# Tuning a minibinder against a Tsukamurella acyl carrier protein

The starting design is a 74-residue minibinder that lays two helices against a mostly helical face of its target, an acyl carrier protein from Tsukamurella. Every structure and outcome here is a computational prediction, and none has been tested in the lab.

Target sequence: MEESIREIVARHGRLTRAISEVAGGDDLYSLGLTSHAAVNVMLAIEDRFAIEFPDSDMSKNTFGTMDSIVATVHRLAG

Starting design: NPPIMTPAEEARLLRGLVVIGRFAQEEAEEVEDEEEVEEIYERMLEGMREMAAEGGWAEETRQRLIREALRLLQ

Backbone model:
Amino acid sequence: MEESIREIVARHGRLTRAISEVAGGDDLYSLGLTSHAAVNVMLAIEDRFAIEFPDSDMSKNTFGTMDSIVATVHRLAG
Amino acid sequence: NPPIMTPAEEARLLRGLVVIGRFAQEEAEEVEDEEEVEEIYERMLEGMREMAAEGGWAEETRQRLIREALRLLQ
């Protein structure tokens, strides 16, 4: 699961660092993630895991760190 | 010829545009400065244009969906 999410973030996130250099607690917005890129990440995750983010998880904070993204997707995908 | 959007592609793009707007509204709620709010919404529109451009769709289609997203955010 986490490996697939890292691939998605690397593809869509337009980060200033290689995804291998991004720790789980690193602030992705400080690394160059924009709101537009975060939404692309969200949509790609929805396609990959066949889930739909509920309104309560559609927040910039959900995409603030790799740990938060992974925890959210794990909870939604079960 | 630009590719023709399927209903599923249209819905996916529209959802993305609306979520960009929701994130911008969330940012705008956290600031009091009206000039800063204007900058947030300018970045929102730029992000919407960038997302709509990614698929290579016709300009008219892209503008229509951005207008629809803006309507839904009201």
């Amino acid at each position: 699961m986490e490996e697939s999410i890292r691939e998605i973030v690397a593809r869509h996130g337009r980060l200033t660092r290689a995804i291998s250099e991004v720790a789980g607690g690193d602030d992705l917005y400080s690394l160059g993630l924009t709101s537009h890129a975060a939404v692309n990440v969200m949509l790609a995750i929805e396609d990959r895991f066949a889930i739909e983010f509920p309104d309560s998880d559609m927040s910039k904070n959900t995409f603030g760190t790799m740990d938060s993204i992974v925890a959210t997707v794990h909870r939604l995908a079960g | 010829n630009p590719p023709i959007m399927t209903p599923a592609e249209e819905a996916r793009l529209l959802r993305g545009l609306v979520v960009i707007g929701r994130f911008a509204q969330e940012e705008a709620e956290e600031v009091e400065d009206e000039e800063e709010v204007e900058e947030i919404y300018e970045r929102m529109l730029e992000g919407m244009r960038e997302m709509a451009a990614e698929g290579g769709w016709a300009e008219e289609t892209r503008q229509r969906l951005i207008r629809e997203a803006l309507r839904l955010l009201q």

On the binder's first helix, Val19, Ile20 and Phe23 cover a patch around the target's Val39. To one side, the binder's Arg12, Arg15 and Arg22 form salt bridges with acidic target residues, while its Glu26 and Glu27 meet the target's Lys60. From the second helix, Glu50 and Met51 rest against the target's His36.

Each candidate makes one substitution in the template, meaning the best binder design so far.

## 1. Phe23→Glu

The binder's Phe23 nestles among the target's Ser35, Ala38, Val39, Met58, Ser59, Lys60 and Phe63. Swapping it for glutamate is predicted to be highly unfavorable.

The binder can no longer be placed reliably on the target. A likely reason is that a charged carboxylate is costly to bury in a largely nonpolar hollow. The starting design remains the template.

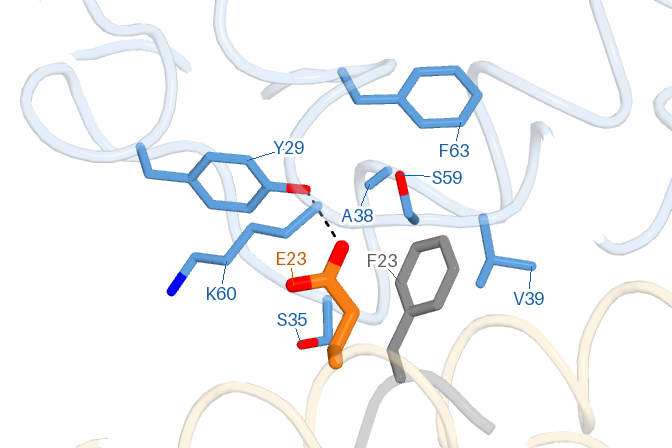
Phe23→Glu, with the old side chain in gray, the new one in orange, and target residues including Val39, Lys60 and Phe63 in blue. These views use one predicted model apiece and draw its polar contacts as dashes; the discussion ignores those that don't recur across predictions.

## 2. Ile20→Leu

Ile20, on the binder's first helix, touches the target's His36 and Val39. With leucine in its place, predicted affinity rises.

Leucine keeps those neighbors and reaches the target's Ser35. Elsewhere, the binder's Arg12 settles against target Leu43, and its Phe23 loses target Met58. Moving the side chain's branch outward may improve the fit in this setting. This candidate becomes the template.

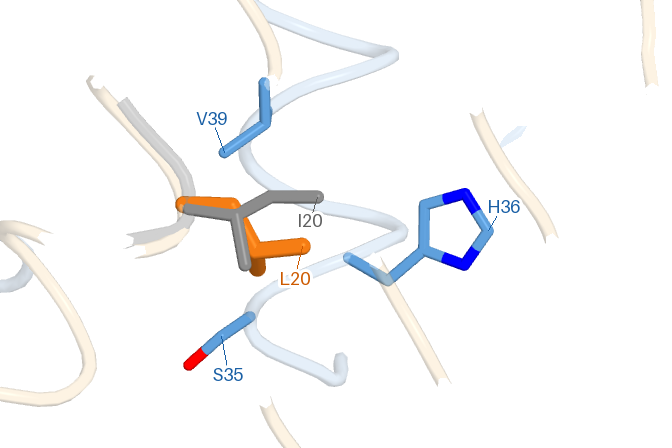
Ile20→Leu beside the target's Ser35, His36 and Val39.

## 3. Gly47→Gln

Gly47, in the binder's second helix, only grazes the target's His36. In the glutamine variant, the modelled association is stronger than in the template.

Glutamine lies against that histidine and hydrogen-bonds to its backbone. These contacts could explain the gain, but so could a steadier helix, since flexible glycine is a poor helix former. Gln47 is carried forward.

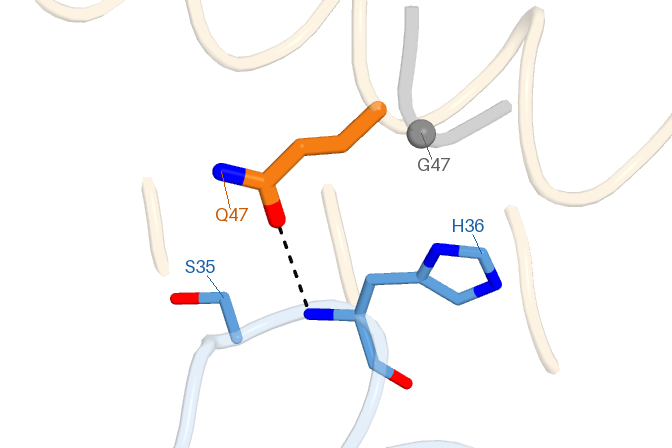
Gly47→Gln with the target's Ser35 and His36.

## 4. Phe23→Glu

In the updated template, Phe23 contacts the target's Ser35, Val39, Ser59, Lys60 and Phe63. Glutamate here is predicted to be a strongly affinity-reducing change.

Once again, no dependable binding arrangement emerges. The substitutions at binder positions 20 and 47 apparently cannot offset trading the ring for a charge, and the template stands.

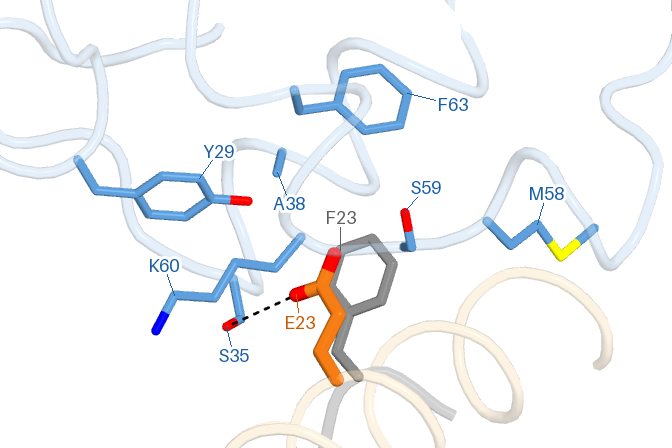
Phe23→Glu among target residues including Ser35, Met58 and Phe63.

## 5. Phe23→Ala

Alanine trims the same binder ring, lodged by the target's Val39 and Phe63, to a methyl group. The thing to know is that it greatly weakens the predicted interaction.

This complex is also too uncertain to read contacts from. Alanine carries no charge, which suggests that emptying the hollow is damaging in itself. Phe23 stays.

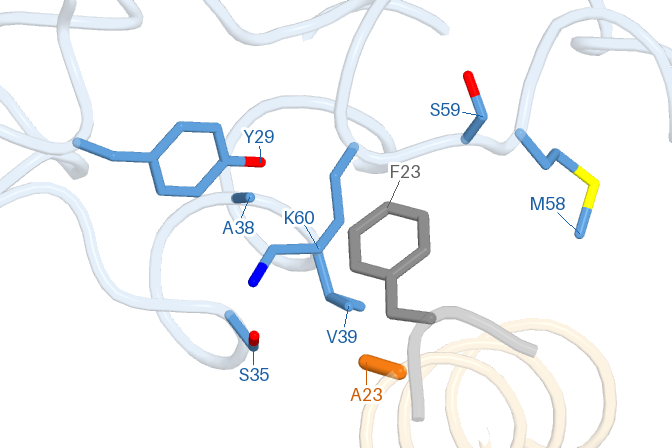
Phe23→Ala near the target's Ala38, Val39 and Met58.

## 6. Gln47→Ala

The binder's Gln47 leans on the target's His36 and hydrogen-bonds to its backbone. With alanine instead, the modelled complex seems about as tightly bound.

Alanine hardly reaches the histidine, and the hydrogen bond is gone. The gain in candidate 3 therefore probably owes more to replacing glycine with a good helix former than to that bond. The template keeps Gln47.

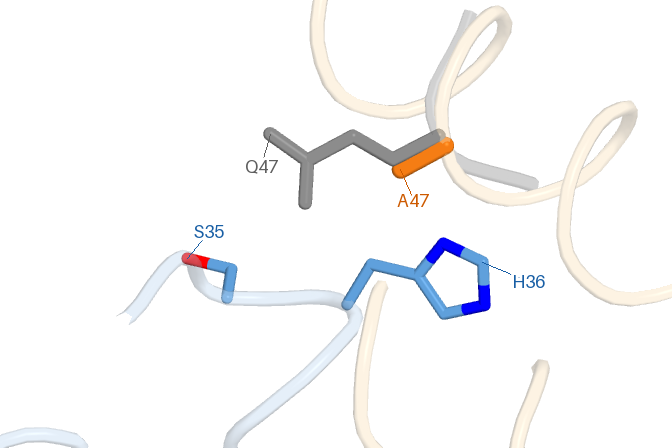
Gln47→Ala next to the target's Ser35 and His36.

## 7. Phe23→Tyr

Tyrosine adds a hydroxyl to the binder's Phe23, whose ring reaches the target's Phe63. The predicted effect on binding is very unfavorable.

The new ring still meets the target's Ser35, Val39, Ser59 and Lys60, but not Phe63. Hydrogen bonds from the binder's Glu26, Gln47 and Glu54 are lost, although its Arg22 gains one to the backbone of target Asp55. The hollow may lack room or a partner for the hydroxyl, shifting the whole interface. Tyrosine is not kept.

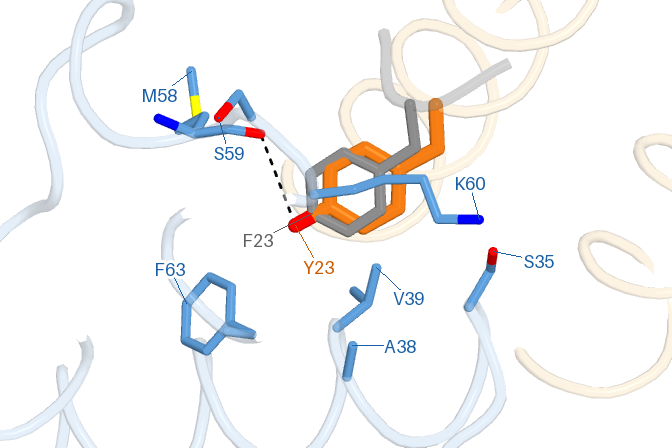
Phe23→Tyr with target residues including Val39, Ser59 and Phe63.

## 8. Phe23→Pro

Proline replaces the binder ring that sits among the target's Val39, Lys60 and Phe63. For this variant, computed affinity falls steeply.

No trustworthy placement of the binder results. Proline is too small to fill the hollow, and it probably also disturbs the first helix because it lacks a backbone amide hydrogen. The template is unchanged.

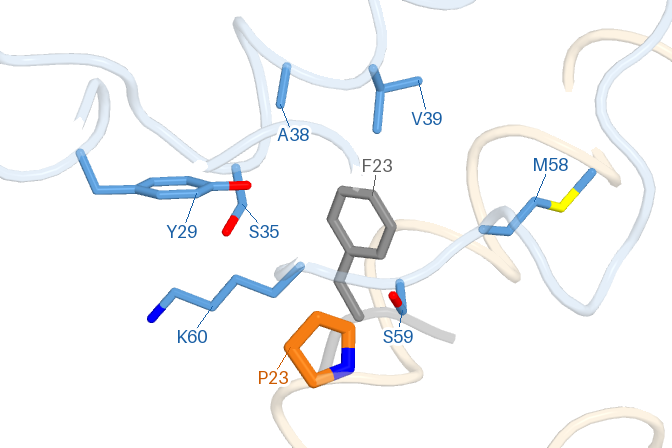
Phe23→Pro near the target's Ser35, Val39 and Lys60.

## 9. Glu54→Val

Glu54, on the binder's second helix, hydrogen-bonds to the target's His36 and Asn40. In the valine variant, binding is predicted to be weaker than in the template.

Valine makes no lasting contact with the target, and the binder's Gln47 loses its bond to the target backbone. A short, nonpolar side chain presumably cannot serve these polar partners. Glu54 is retained.

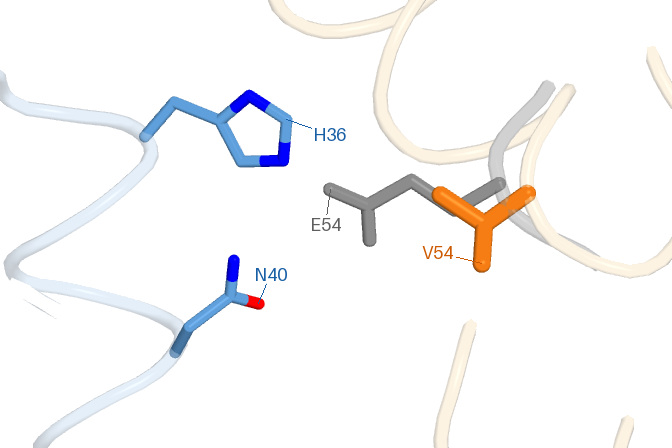
Glu54→Val with the target's His36 and Asn40.

## 10. Glu50→Tyr

In the current template, Glu50 on the second helix only brushes the target's His36. Tyrosine here is modelled as an affinity-reducing change.

The ring finds no steady partner, and the binder's Gln47 again loses its bond to the target backbone. Candidate 6 gives up that bond at no clear cost, so the contacts do not explain this result. Glu50 stays.

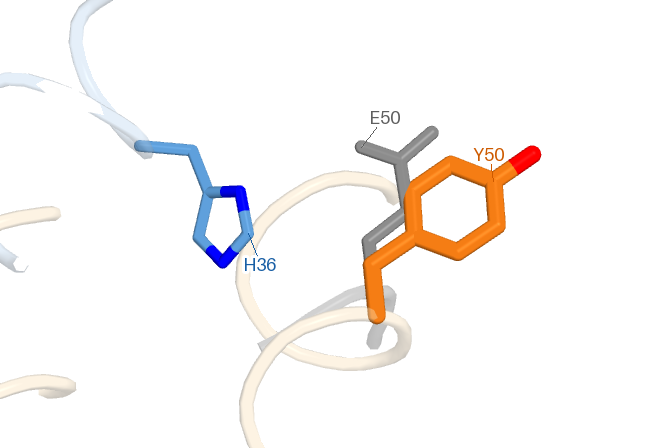
Glu50→Tyr and the target's His36.

## 11. Phe23→Leu

Leucine puts a smaller hydrophobic group where the binder's Phe23 touches the target's Ser35, Val39, Ser59, Lys60 and Phe63. The upshot is that it weakens the predicted interaction, though less severely than the earlier replacements here.

Leucine loses the target's Val39 and Phe63, and the binder's Glu27 stops resting on target Lys60. Hydrophobic character seems to do part of the job, with the rest needing the reach of a flat ring. The template keeps phenylalanine.

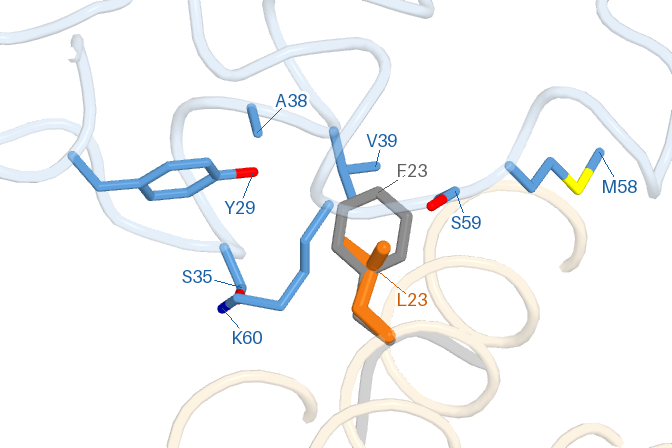
Phe23→Leu among target residues including Ser35, Ser59 and Lys60.

## 12. Glu26→Tyr

The binder's Glu26, on the first helix, lies against the target's Ser59 and hydrogen-bonds to both that serine and the Lys60 backbone. With tyrosine, the computed complex seems roughly as tightly bound.

Tyrosine covers the target's Met58 and Ser59 and bonds to its Asp55 backbone. The binder's Phe23 picks up target Ala38, but its Gln47 lets go of target His36 and its Glu54 of target Asn40. Gains and losses may simply cancel, and the template stands.

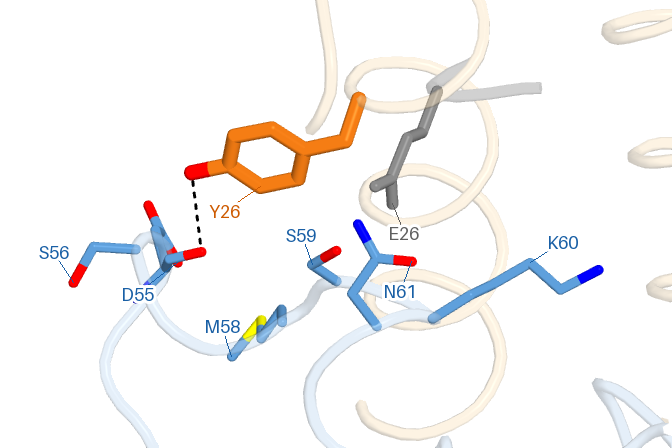
Glu26→Tyr beside the target's Asp55, Met58, Ser59 and Lys60.

## 13. Leu20→Ile

The binder's Leu20 now touches the target's Ser35 and Val39. Returning it to the original isoleucine is predicted to be favorable.

Isoleucine meets the target's Ser35 and His36. The binder's Gln47 gains a hydrogen bond to target Thr34, while its Phe23 loses target Val39. This reverses the preference in candidate 2, when binder position 47 was still glycine, so the better isomer may depend on how the neighboring helix sits. Ile20 enters the template.

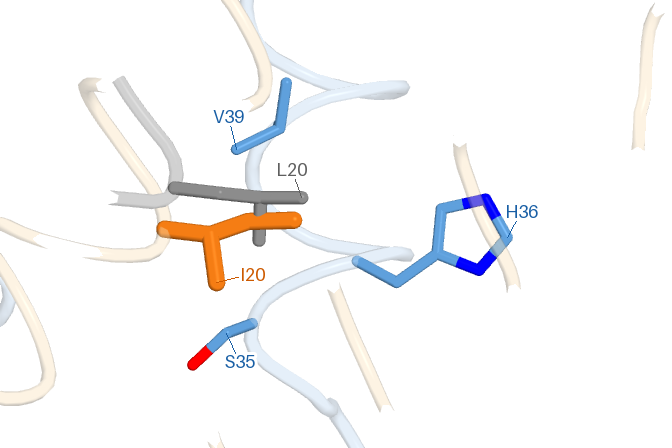
Leu20→Ile with the target's Ser35, His36 and Val39.

## 14. Glu54→Arg

The binder's Glu54 rests on the target's His36 and hydrogen-bonds to it and to Asn40. With the charge reversed by arginine, expected affinity drops sharply.

Arginine still bonds to the asparagine but loses the histidine, and the binder's Gln47 parts from target Thr34. Together with the valine result, this suggests the site prefers a hydrogen-bond acceptor that can engage both partners. Glu54 remains.

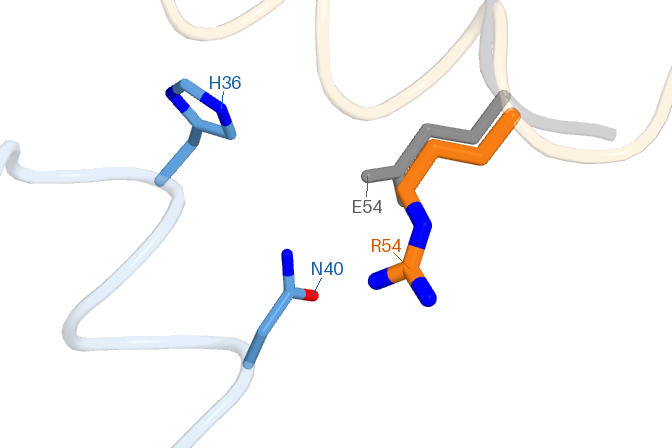
Glu54→Arg beside the target's His36 and Asn40.

## 15. Met51→Leu

Met51, on the binder's second helix, sits against the target's His36 and Val39. In the leucine variant, predicted binding is stronger than in the template.

Leucine has the same partners. The binder's Ile20 regains target Val39, while its Glu26 loses the hydrogen bond to target Ser59. Being less flexible than methionine, leucine may give up less freedom on binding or fit more snugly. Leu51 is carried forward.

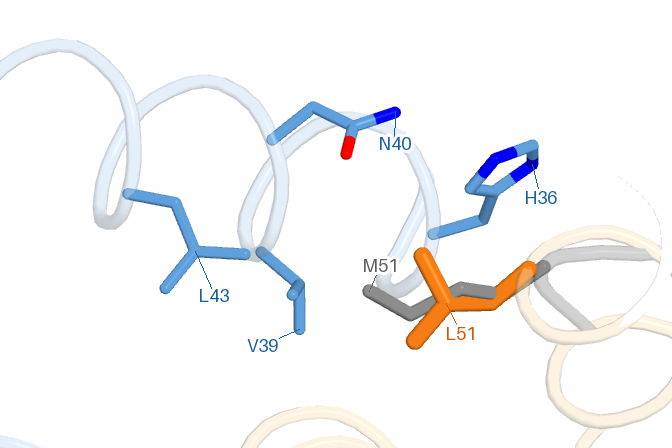
Met51→Leu with the target's His36, Val39, Asn40 and Leu43.

## 16. Glu26→Arg

The binder's Glu26 touches the target's Ser59 and hydrogen-bonds to its Lys60 backbone. Arginine here is computed to be a severely affinity-reducing change.

It turns toward the target's Asp55, forming a salt bridge and bonding to the backbone there and at Ser56. The binder's Arg15 also gains contacts with target Leu43 and Glu52. However, the binder's Ile20 and Phe23 both lose target Ser35, and its Arg22 loses a bond to the target's Asp55 backbone. The new polar contacts may pull the first helix out of its seat. Arginine is not kept.

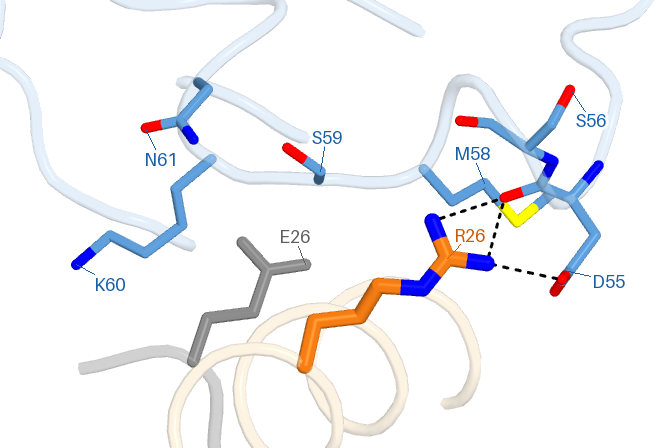
Glu26→Arg near the target's Asp55, Ser56, Ser59 and Lys60.

## The final design

The best design is candidate 15, which differs from the start by Gly47→Gln + Met51→Leu, with position 20 back at isoleucine. It is predicted to bind far better than the starting design, and its interface is modelled with confidence.

Final sequence: NPPIMTPAEEARLLRGLVVIGRFAQEEAEEVEDEEEVEEIYERMLEQMRELAAEGGWAEETRQRLIREALRLLQ

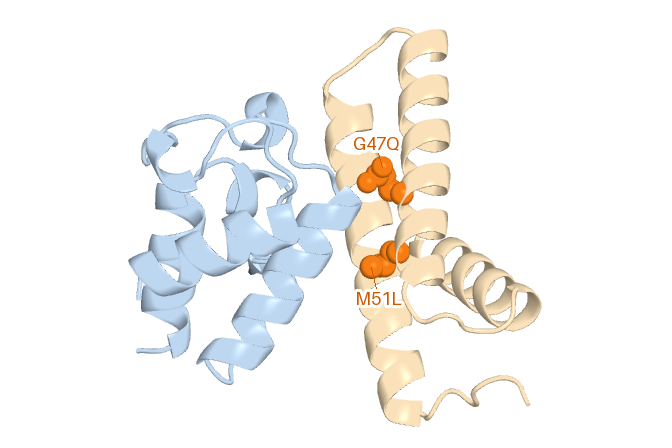
The final complex, with the target in pale blue, the binder in pale orange, and the binder's Gln47 and Leu51 as orange spheres.

## What this target wants from a binder

Above all, the predictions favor phenylalanine at binder position 23, in the hollow by the target's Ser35, Ser59, Lys60 and Phe63. Leucine falls short, and glutamate, alanine, proline and even tyrosine fare far worse. Nearby, the binder's Val19, Ile20 and Leu51 cover the target's Val39. Leucine is preferred to methionine at 51, while the choice between isoleucine and leucine at 20 appears to depend on context.

Opposite the target's His36, the predictions favor a helix former such as glutamine or alanine over glycine at binder position 47. They prefer glutamate to tyrosine at 50, and to valine or arginine at 54, where it links the target's His36 and Asn40.

At the edge, the binder's Arg12, Arg15 and Arg22 face the target's Asp47, Glu46 and Asp55, though no candidate tests those arginines or the binder's Val19. Binder position 26 accepts glutamate or tyrosine, but arginine is best avoided there: despite its new salt bridge, predicted binding is much weaker.